The target is cytochrome b-c1 complex subunit 7 from Dikarya.

Target sequence: MSAPHFASFIIKRPWLYRVFEPISKWYTNAAGYRKLGLKADDLIPEESDIVLQALKRLPPKEAYDRIFRIRRAVQCSVSHQLLPREEQTKPEEDVEYLGPIIREIEAEAKERADLESLSIKKRH

Starting nanobody, numbered sequentially along the chain: QVQLQESGGGLVQAGGSLRLSCAGSGRTSGLLTMAWFRQAPGKEREFVSSIHLLTGDAVYRDSVKGRFTIARDNAANAVYLQMNSLKPEDTAVYYCAAWSLLDRRLYWGQGTQVTVSS

Co-folded model of the target and the binder:
Amino acid sequence: MSAPHFASFIIKRPWLYRVFEPISKWYTNAAGYRKLGLKADDLIPEESDIVLQALKRLPPKEAYDRIFRIRRAVQCSVSHQLLPREEQTKPEEDVEYLGPIIREIEAEAKERADLESLSIKKRH
Amino acid sequence: QVQLQESGGGLVQAGGSLRLSCAGSGRTSGLLTMAWFRQAPGKEREFVSSIHLLTGDAVYRDSVKGRFTIARDNAANAVYLQMNSLKPEDTAVYYCAAWSLLDRRLYWGQGTQVTVSS
């Protein structure tokens, strides 16, 4: 289950390849993050401007729920405990909520770059 | 913030063994995963192994399965990589990495050189 799903996981989330390619295999230990109540998108490092912009676009409820999940997981880590099984993230709850926003921002940046290239050619 | 320090690298003959250590200091309570990467001259940094600090689940690059073993020591805030049956193609600088859930950032060590002579 865990190891065989890594390639499938990456194929379904191509943005993960772009943002975390050199490290993507290691931090997506299968199901380990779900045992702490996390979603896969909670693990995206907050190091790039694109990710930081994406976080600002989250609906308020999603932004709050994300912080709650992370804080709860930190408490589990500190106490060396997992969440009770009924509270662990179920596969159907592990939705891609941040990846789509990241892709939108990437598309906007590419579109802006293409338009700026055309403007430079027209103007002297 | 987290500082990582690797040790245990060196020169070894093919077929030999080495044990790498990575000690974490600073705000280590938020670390979720620690890992080893390596980089040979002229090549990109590549994943070697990782371990989940809470569950103990380990992942290995296919080319090192059965030869390398990653282990954790939570009391020492450290991870180890036991490398057996070393081959010349294992020659690289080995880097420790740690993913902090608390900081939501990835931290890197400075690296330790491993050289396997034929």

All structures and binding effects described here are computed predictions, not experimental measurements.

## Design 1: I51V and L101F

Owing to I51V and L101F, the complex is predicted to weaken greatly. In the starting binder, L101 of CDR3 nestles among target L38, I70, A73 and V74, while binder I51 makes no stable contact. The variant cannot be placed reliably. A phenyl ring may be too bulky for that hydrophobic patch, though I51V could also contribute. The starting design remains the reference, the best so far.

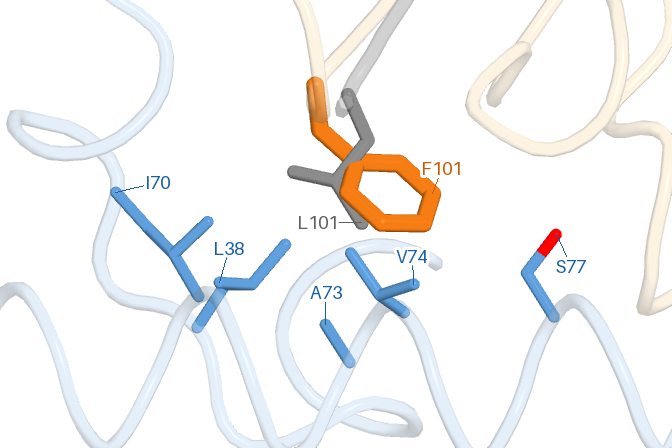
L101F beside target L38, I70, A73 and V74, with the old side chain gray, the new one orange and target residues blue. Each close-up shows one of several predicted models, with close polar atoms joined by dashes; only those that persist from model to model count as bonds in the text.

## Design 2: L54V and W99F

Once L54V and W99F are adopted, the binder is predicted to hold the target more tightly. In CDR2, the shorter valine keeps target L36 and H80 and exchanges L82 for S77. In CDR3, phenylalanine gives up tryptophan's hydrogen bond to the backbone of target L43 but packs against Y27 and P45 as well as L43. The pose shifts, giving binder L31 a backbone hydrogen bond to target S77 and bringing binder L106 onto target F20. The smaller side chains may allow a closer fit. Both edits enter the reference.

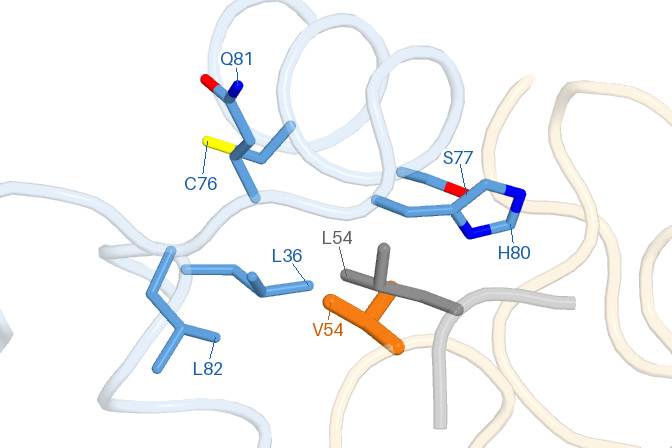
L54V beside target L36, S77, H80 and L82.

## Design 3: V54L and T55S

With V54L and T55S, predicted binding deteriorates sharply. The restored leucine regains target L82 at the expense of H80, while binder position 55 only grazes the target either way. The binder moves, and the recently gained contacts with target S77 and F20 disappear. This suggests that valine supports the better seating, although T55S may share responsibility. The reference is unchanged.

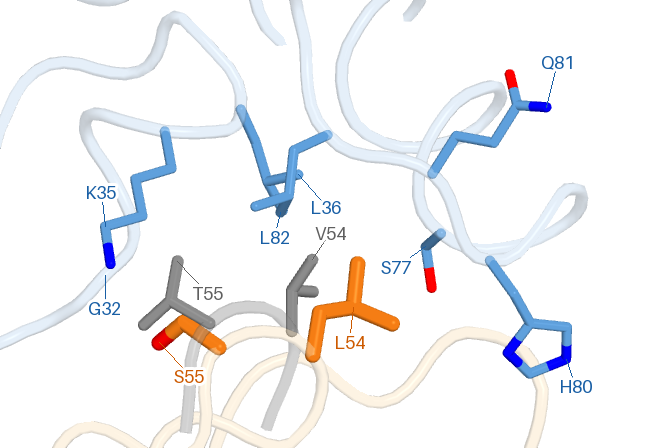
V54L and T55S near target K35, L36, S77, H80 and L82.

## Design 4: L32F, F99L, R104F and R105N

The modeled complex suggests that L32F, F99L, R104F and R105N loosen binding considerably. Binder positions 32 and 99 both leave target L43. Binder F104 keeps target I70 but loses arginine's salt bridge and backbone pairing with target E46. Binder N105 hydrogen-bonds to target E47, while binder L106 loses its own bond there. New contacts elsewhere apparently cannot repay the loss of CDR3's hold on this target loop. None of the edits is kept.

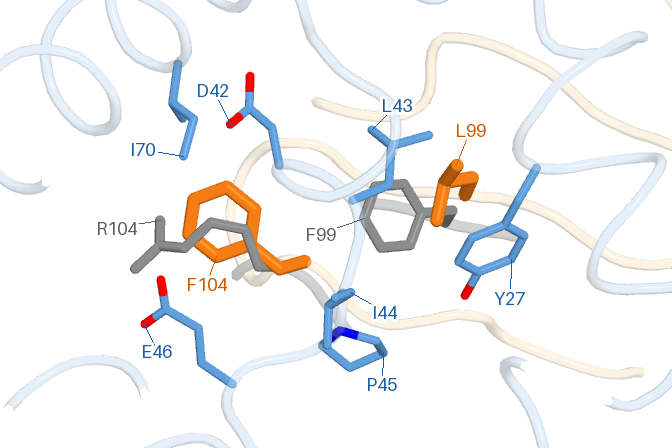
R104F and F99L near target Y27, L43, P45, E46 and I70.

## Design 5: L31H, S50Q, L53V and D57E

Adding L31H, S50Q, L53V and D57E to the binder should make binding weaker. Binder H31 preserves the backbone hydrogen bond to target S77, and binder position 53 stays marginal. S50Q removes a faint contact with target W26, and D57E trades packing on target A30 for a brush with N29. Binder L101 also leaves target L38. The lost packing may outweigh the gains, which include a salt bridge from binder R105 to target E47. The reference stands.

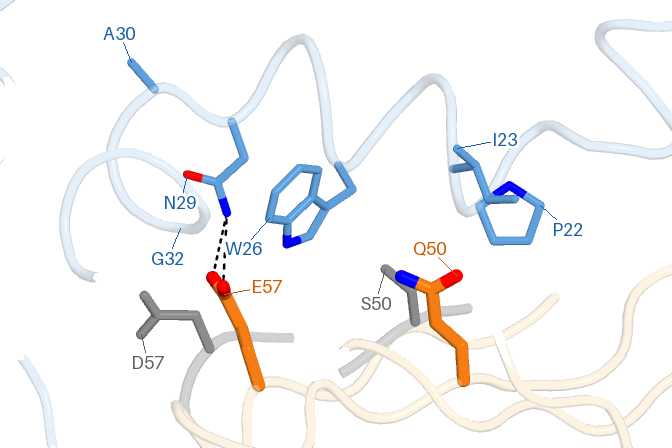
D57E and S50Q near target W26, N29 and A30.

## Design 6: H52F and L102N

For H52F and L102N, the prediction is better binding. Binder H52 in CDR2 rests only on target G32, whereas phenylalanine also reaches Y33 and L36, nonpolar surfaces well suited to a hydrophobic ring. Binder position 102 skims target V74 before and after. The contacts point toward H52F, but the two edits are not tested apart. Both are carried forward.

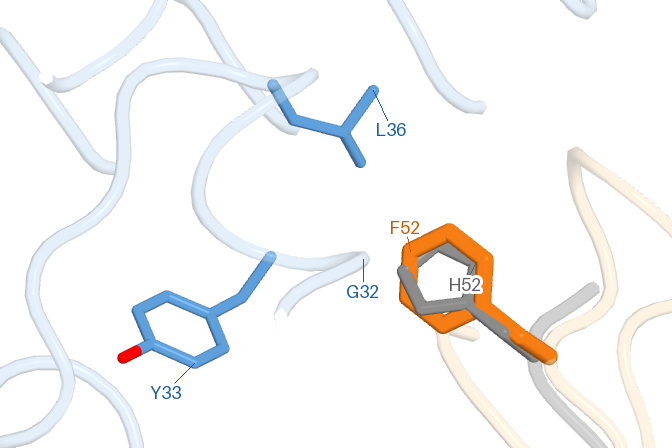
H52F beside target G32, Y33 and L36.

## Design 7: S50L and V54T

Owing to S50L and V54T, the modeled complex weakens severely. In the reference, binder S50 lies against target W26, and binder V54 against target S77 and H80. The variant has no dependable pose to explain the result. Leucine might crowd the tryptophan, or threonine might put a hydroxyl where a methyl fits better. Both edits are dropped.

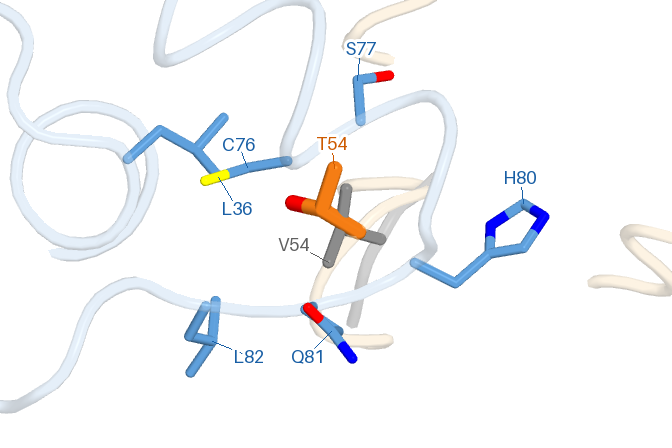
V54T near target L36, S77, H80 and L82.

## Design 8: F99W and R105K

Once F99W and R105K are introduced, the binder is expected to hold the target more loosely. Tryptophan keeps target Y27 and L43 and adds a hydrogen bond to Y27, but loses P45. Lysine lies against target E47 as arginine does. A plausible reading is that packing a ring on proline is worth more here than the extra hydrogen bond, though a cost from R105K cannot be excluded. The reference keeps F99 and R105.

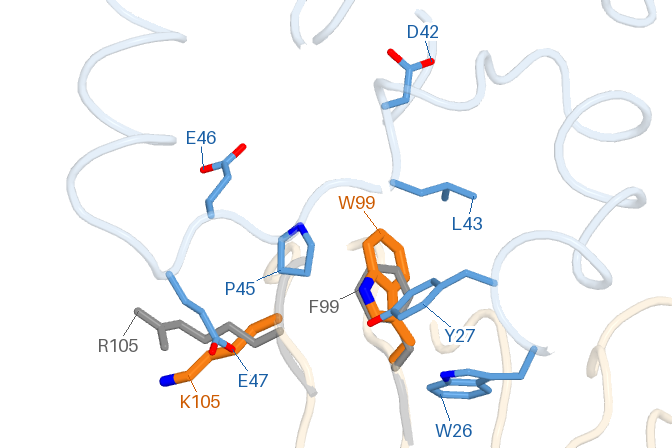
F99W and R105K near target Y27, L43, P45 and E47.

## Design 9: S29D, G30S, T55G and R104Q

With S29D, G30S, T55G and R104Q, predicted binding improves over the reference. Binder R104 forms a salt bridge with target E46 but also sits near the positive charge of target R66. Neutral glutamine gives up the bridge and hydrogen-bonds to R66, preserving the backbone pairing with E46 and the packing on target I70. In CDR1, D29 adds contact with target V78 and binder S30 settles on target V74, while binder position 55 stays peripheral.

The pose shifts, bringing binder L32, F37 and F47 onto target L38, V19 and P22, respectively, as binder S50 leaves target W26 and binder F52 leaves target L36. Relief of repulsion and new packing may both help. All four edits join the reference.

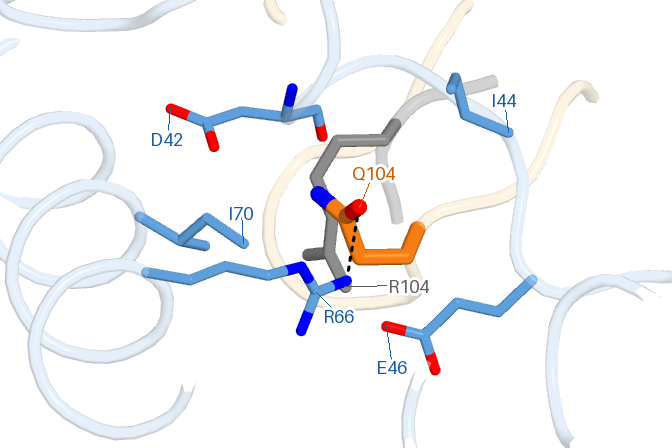
R104Q beside target E46, R66 and I70.

## Design 10: D57T, N102E, Q104M and L106F

The modeled complex suggests that D57T, N102E, Q104M and L106F loosen binding. Threonine cannot form the salt bridge that binder D57 now makes with target K35, and methionine loses glutamine's hydrogen bond to target R66. Binder F106 gains target Y27, while binder position 102 stays marginal. Added packing seems not to replace the polar partnerships, although a shift in pose also alters other contacts. The edits are set aside.

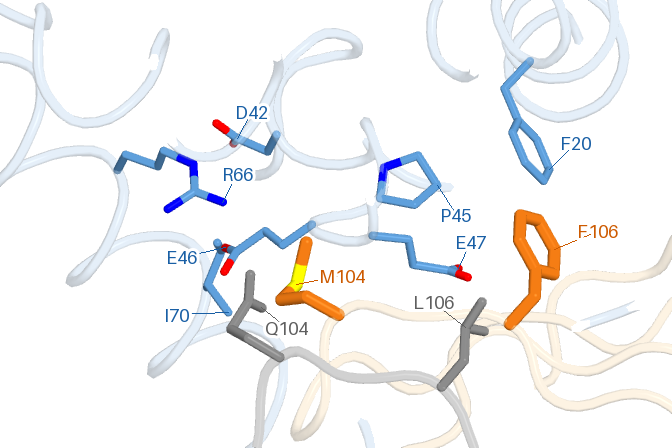
Q104M and L106F near target P45, E46, E47, R66 and I70.

## Design 11: L32I and N102A

Adding L32I and N102A should weaken binding. Binder L32 in CDR1 spans target L38 and L43, but isoleucine, which branches nearer the backbone, reaches only L43. Binder position 102 still just brushes target V74. The pose changes, and losses include binder S30 on target V74 and binder F47 on target P22. Side-chain shape at position 32 is the likelier cause, though it is not isolated. The reference is retained.

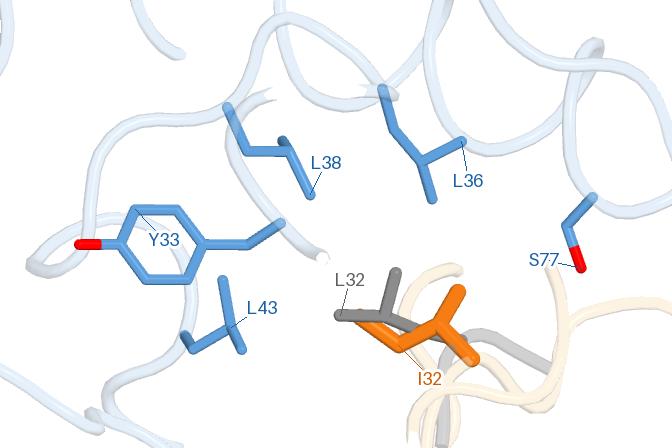
L32I near target Y33, L36, L38 and L43.

## Design 12: D29A, L31Y, L32F and F99L

For D29A, L31Y, L32F and F99L, the prediction is much worse binding. As the pose shifts, binder positions 29 and 31 lose their backbone hydrogen bonds to target S77. Binder F32 exchanges target L38 for Y33 and L36, and binder L99 misses target P45. Backbone bonds depend on loop placement, so side-chain edits can break them indirectly, and a displaced CDR1 may explain part of the decline. Nothing is carried forward.

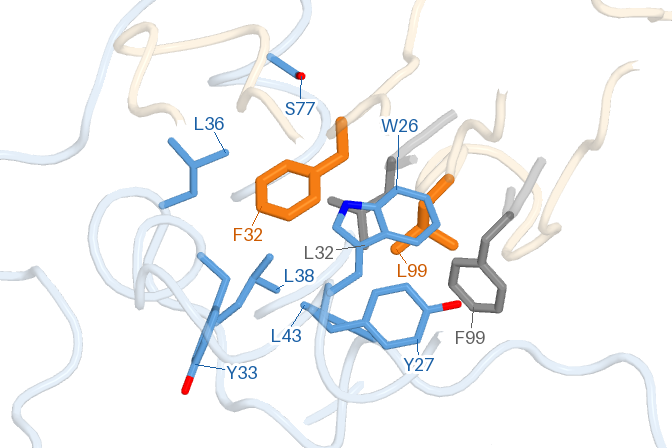
L32F and F99L near target Y33, L36, L38 and L43.

## Design 13: D29I and A58S

Owing to D29I and A58S, the complex is expected to weaken greatly. In the reference, binder D29 makes a backbone hydrogen bond to target S77 and leans on V78, while binder A58 hardly meets target W26. The variant cannot be positioned with confidence, so the contacts leave the size of the loss unexplained. The reference stays as it is.

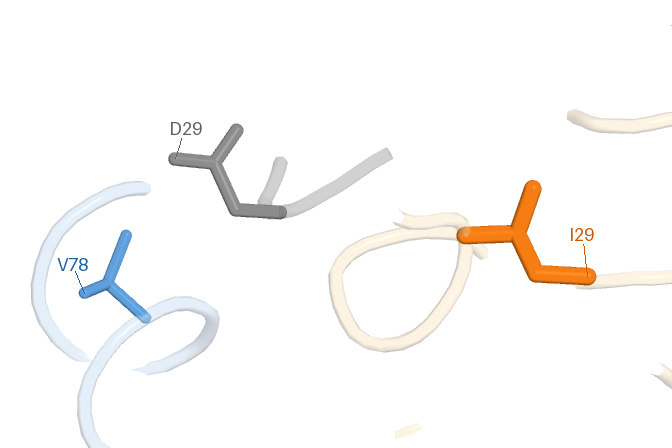
D29I beside target V78, with the variant laid onto the reference pose.

## Design 14: V59Y and F99S

Once V59Y and F99S are in place, the binder is predicted to bind far more loosely. In the reference, binder V59 sits against target P22 and W26, and binder F99 covers target L43 and P45. No reliable pose emerges for the variant. Tyrosine may overfill the first site, and serine may leave the second uncovered. Neither edit is kept.

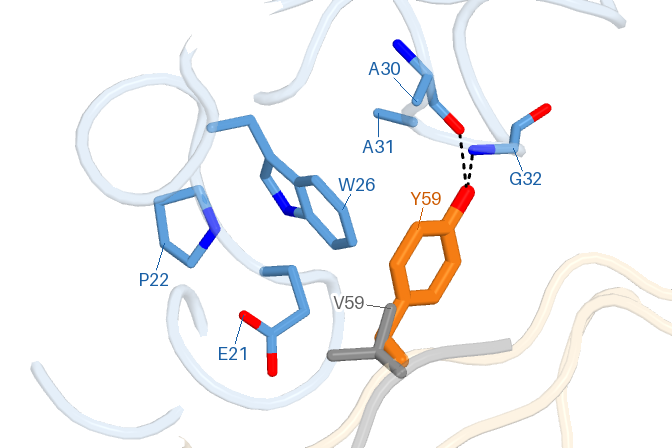
V59Y near target P22, W26 and A30.

## Design 15: V54L, G55T, F99G and Q104R

With V54L, G55T, F99G and Q104R, computed binding deteriorates steeply. Three edits restore starting residues, and F99G removes the ring that covers target L43 and P45. The variant's placement is uncertain, so lost packing, crowding near target H80 and renewed repulsion from target R66 are only possibilities. The reference is unchanged.

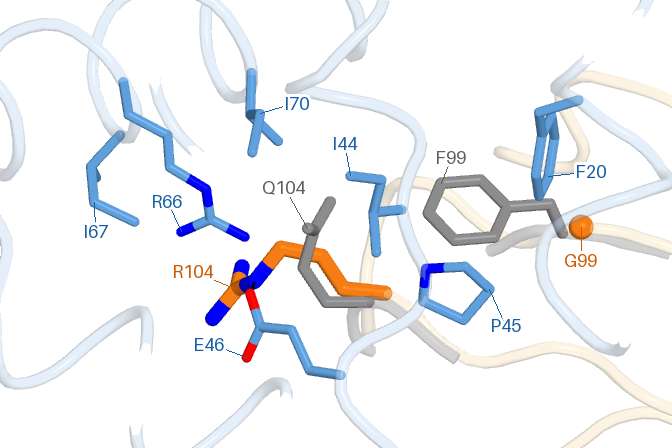
Q104R and F99G near target P45, E46, R66 and I70.

## What the target wants from a binder

Design 9 is the best overall, with a confidently modeled interface and far better predicted binding than the start. It carries S29D, G30S, H52F, L54V, T55G, W99F, L102N and R104Q.

Final sequence: QVQLQESGGGLVQAGGSLRLSCAGSGRTDSLLTMAWFRQAPGKEREFVSSIFLVGGDAVYRDSVKGRFTIARDNAANAVYLQMNSLKPEDTAVYYCAAFSLNDQRLYWGQGTQVTVSS

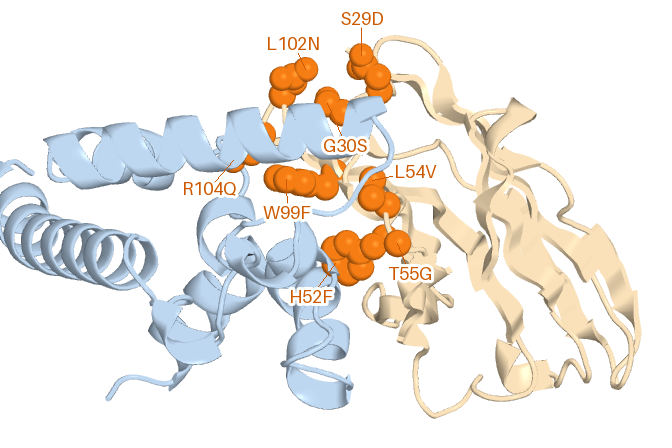
The final complex, with the target pale blue, the binder pale orange and side chains that differ from the start as orange spheres.

Every design combines edits, so preferences at single positions are inferences. In CDR3, the predictions favor phenylalanine at 99 over target L43 and P45, and leucine at 101 against target A73 and V74. Binder position 104 suits a neutral, polar glutamine that hydrogen-bonds to target R66 while its backbone pairs with target E46. Binder R105 and L106 hold target E47 through a salt bridge and a backbone hydrogen bond.

In CDR2, they favor a hydrophobic ring at 52 against target I23, G32 and Y33, a compact valine at 54 among target L36, S77 and H80 to L82, and aspartate at 57 opposite target K35. In CDR1, they favor backbone hydrogen bonds from 29 and 31 to target S77, with leucine at 32 spanning target L38 and L43. Binder F37, F47, V59 and W108 add nonpolar cover along the target's helical stretch from W15 to W26.

The predictions disfavor designs that replace binder F99, reshape L32, enlarge positions 50, 54, 59 or 101, or trade the polar contacts with target K35, E46, R66 and S77 for extra hydrophobic bulk.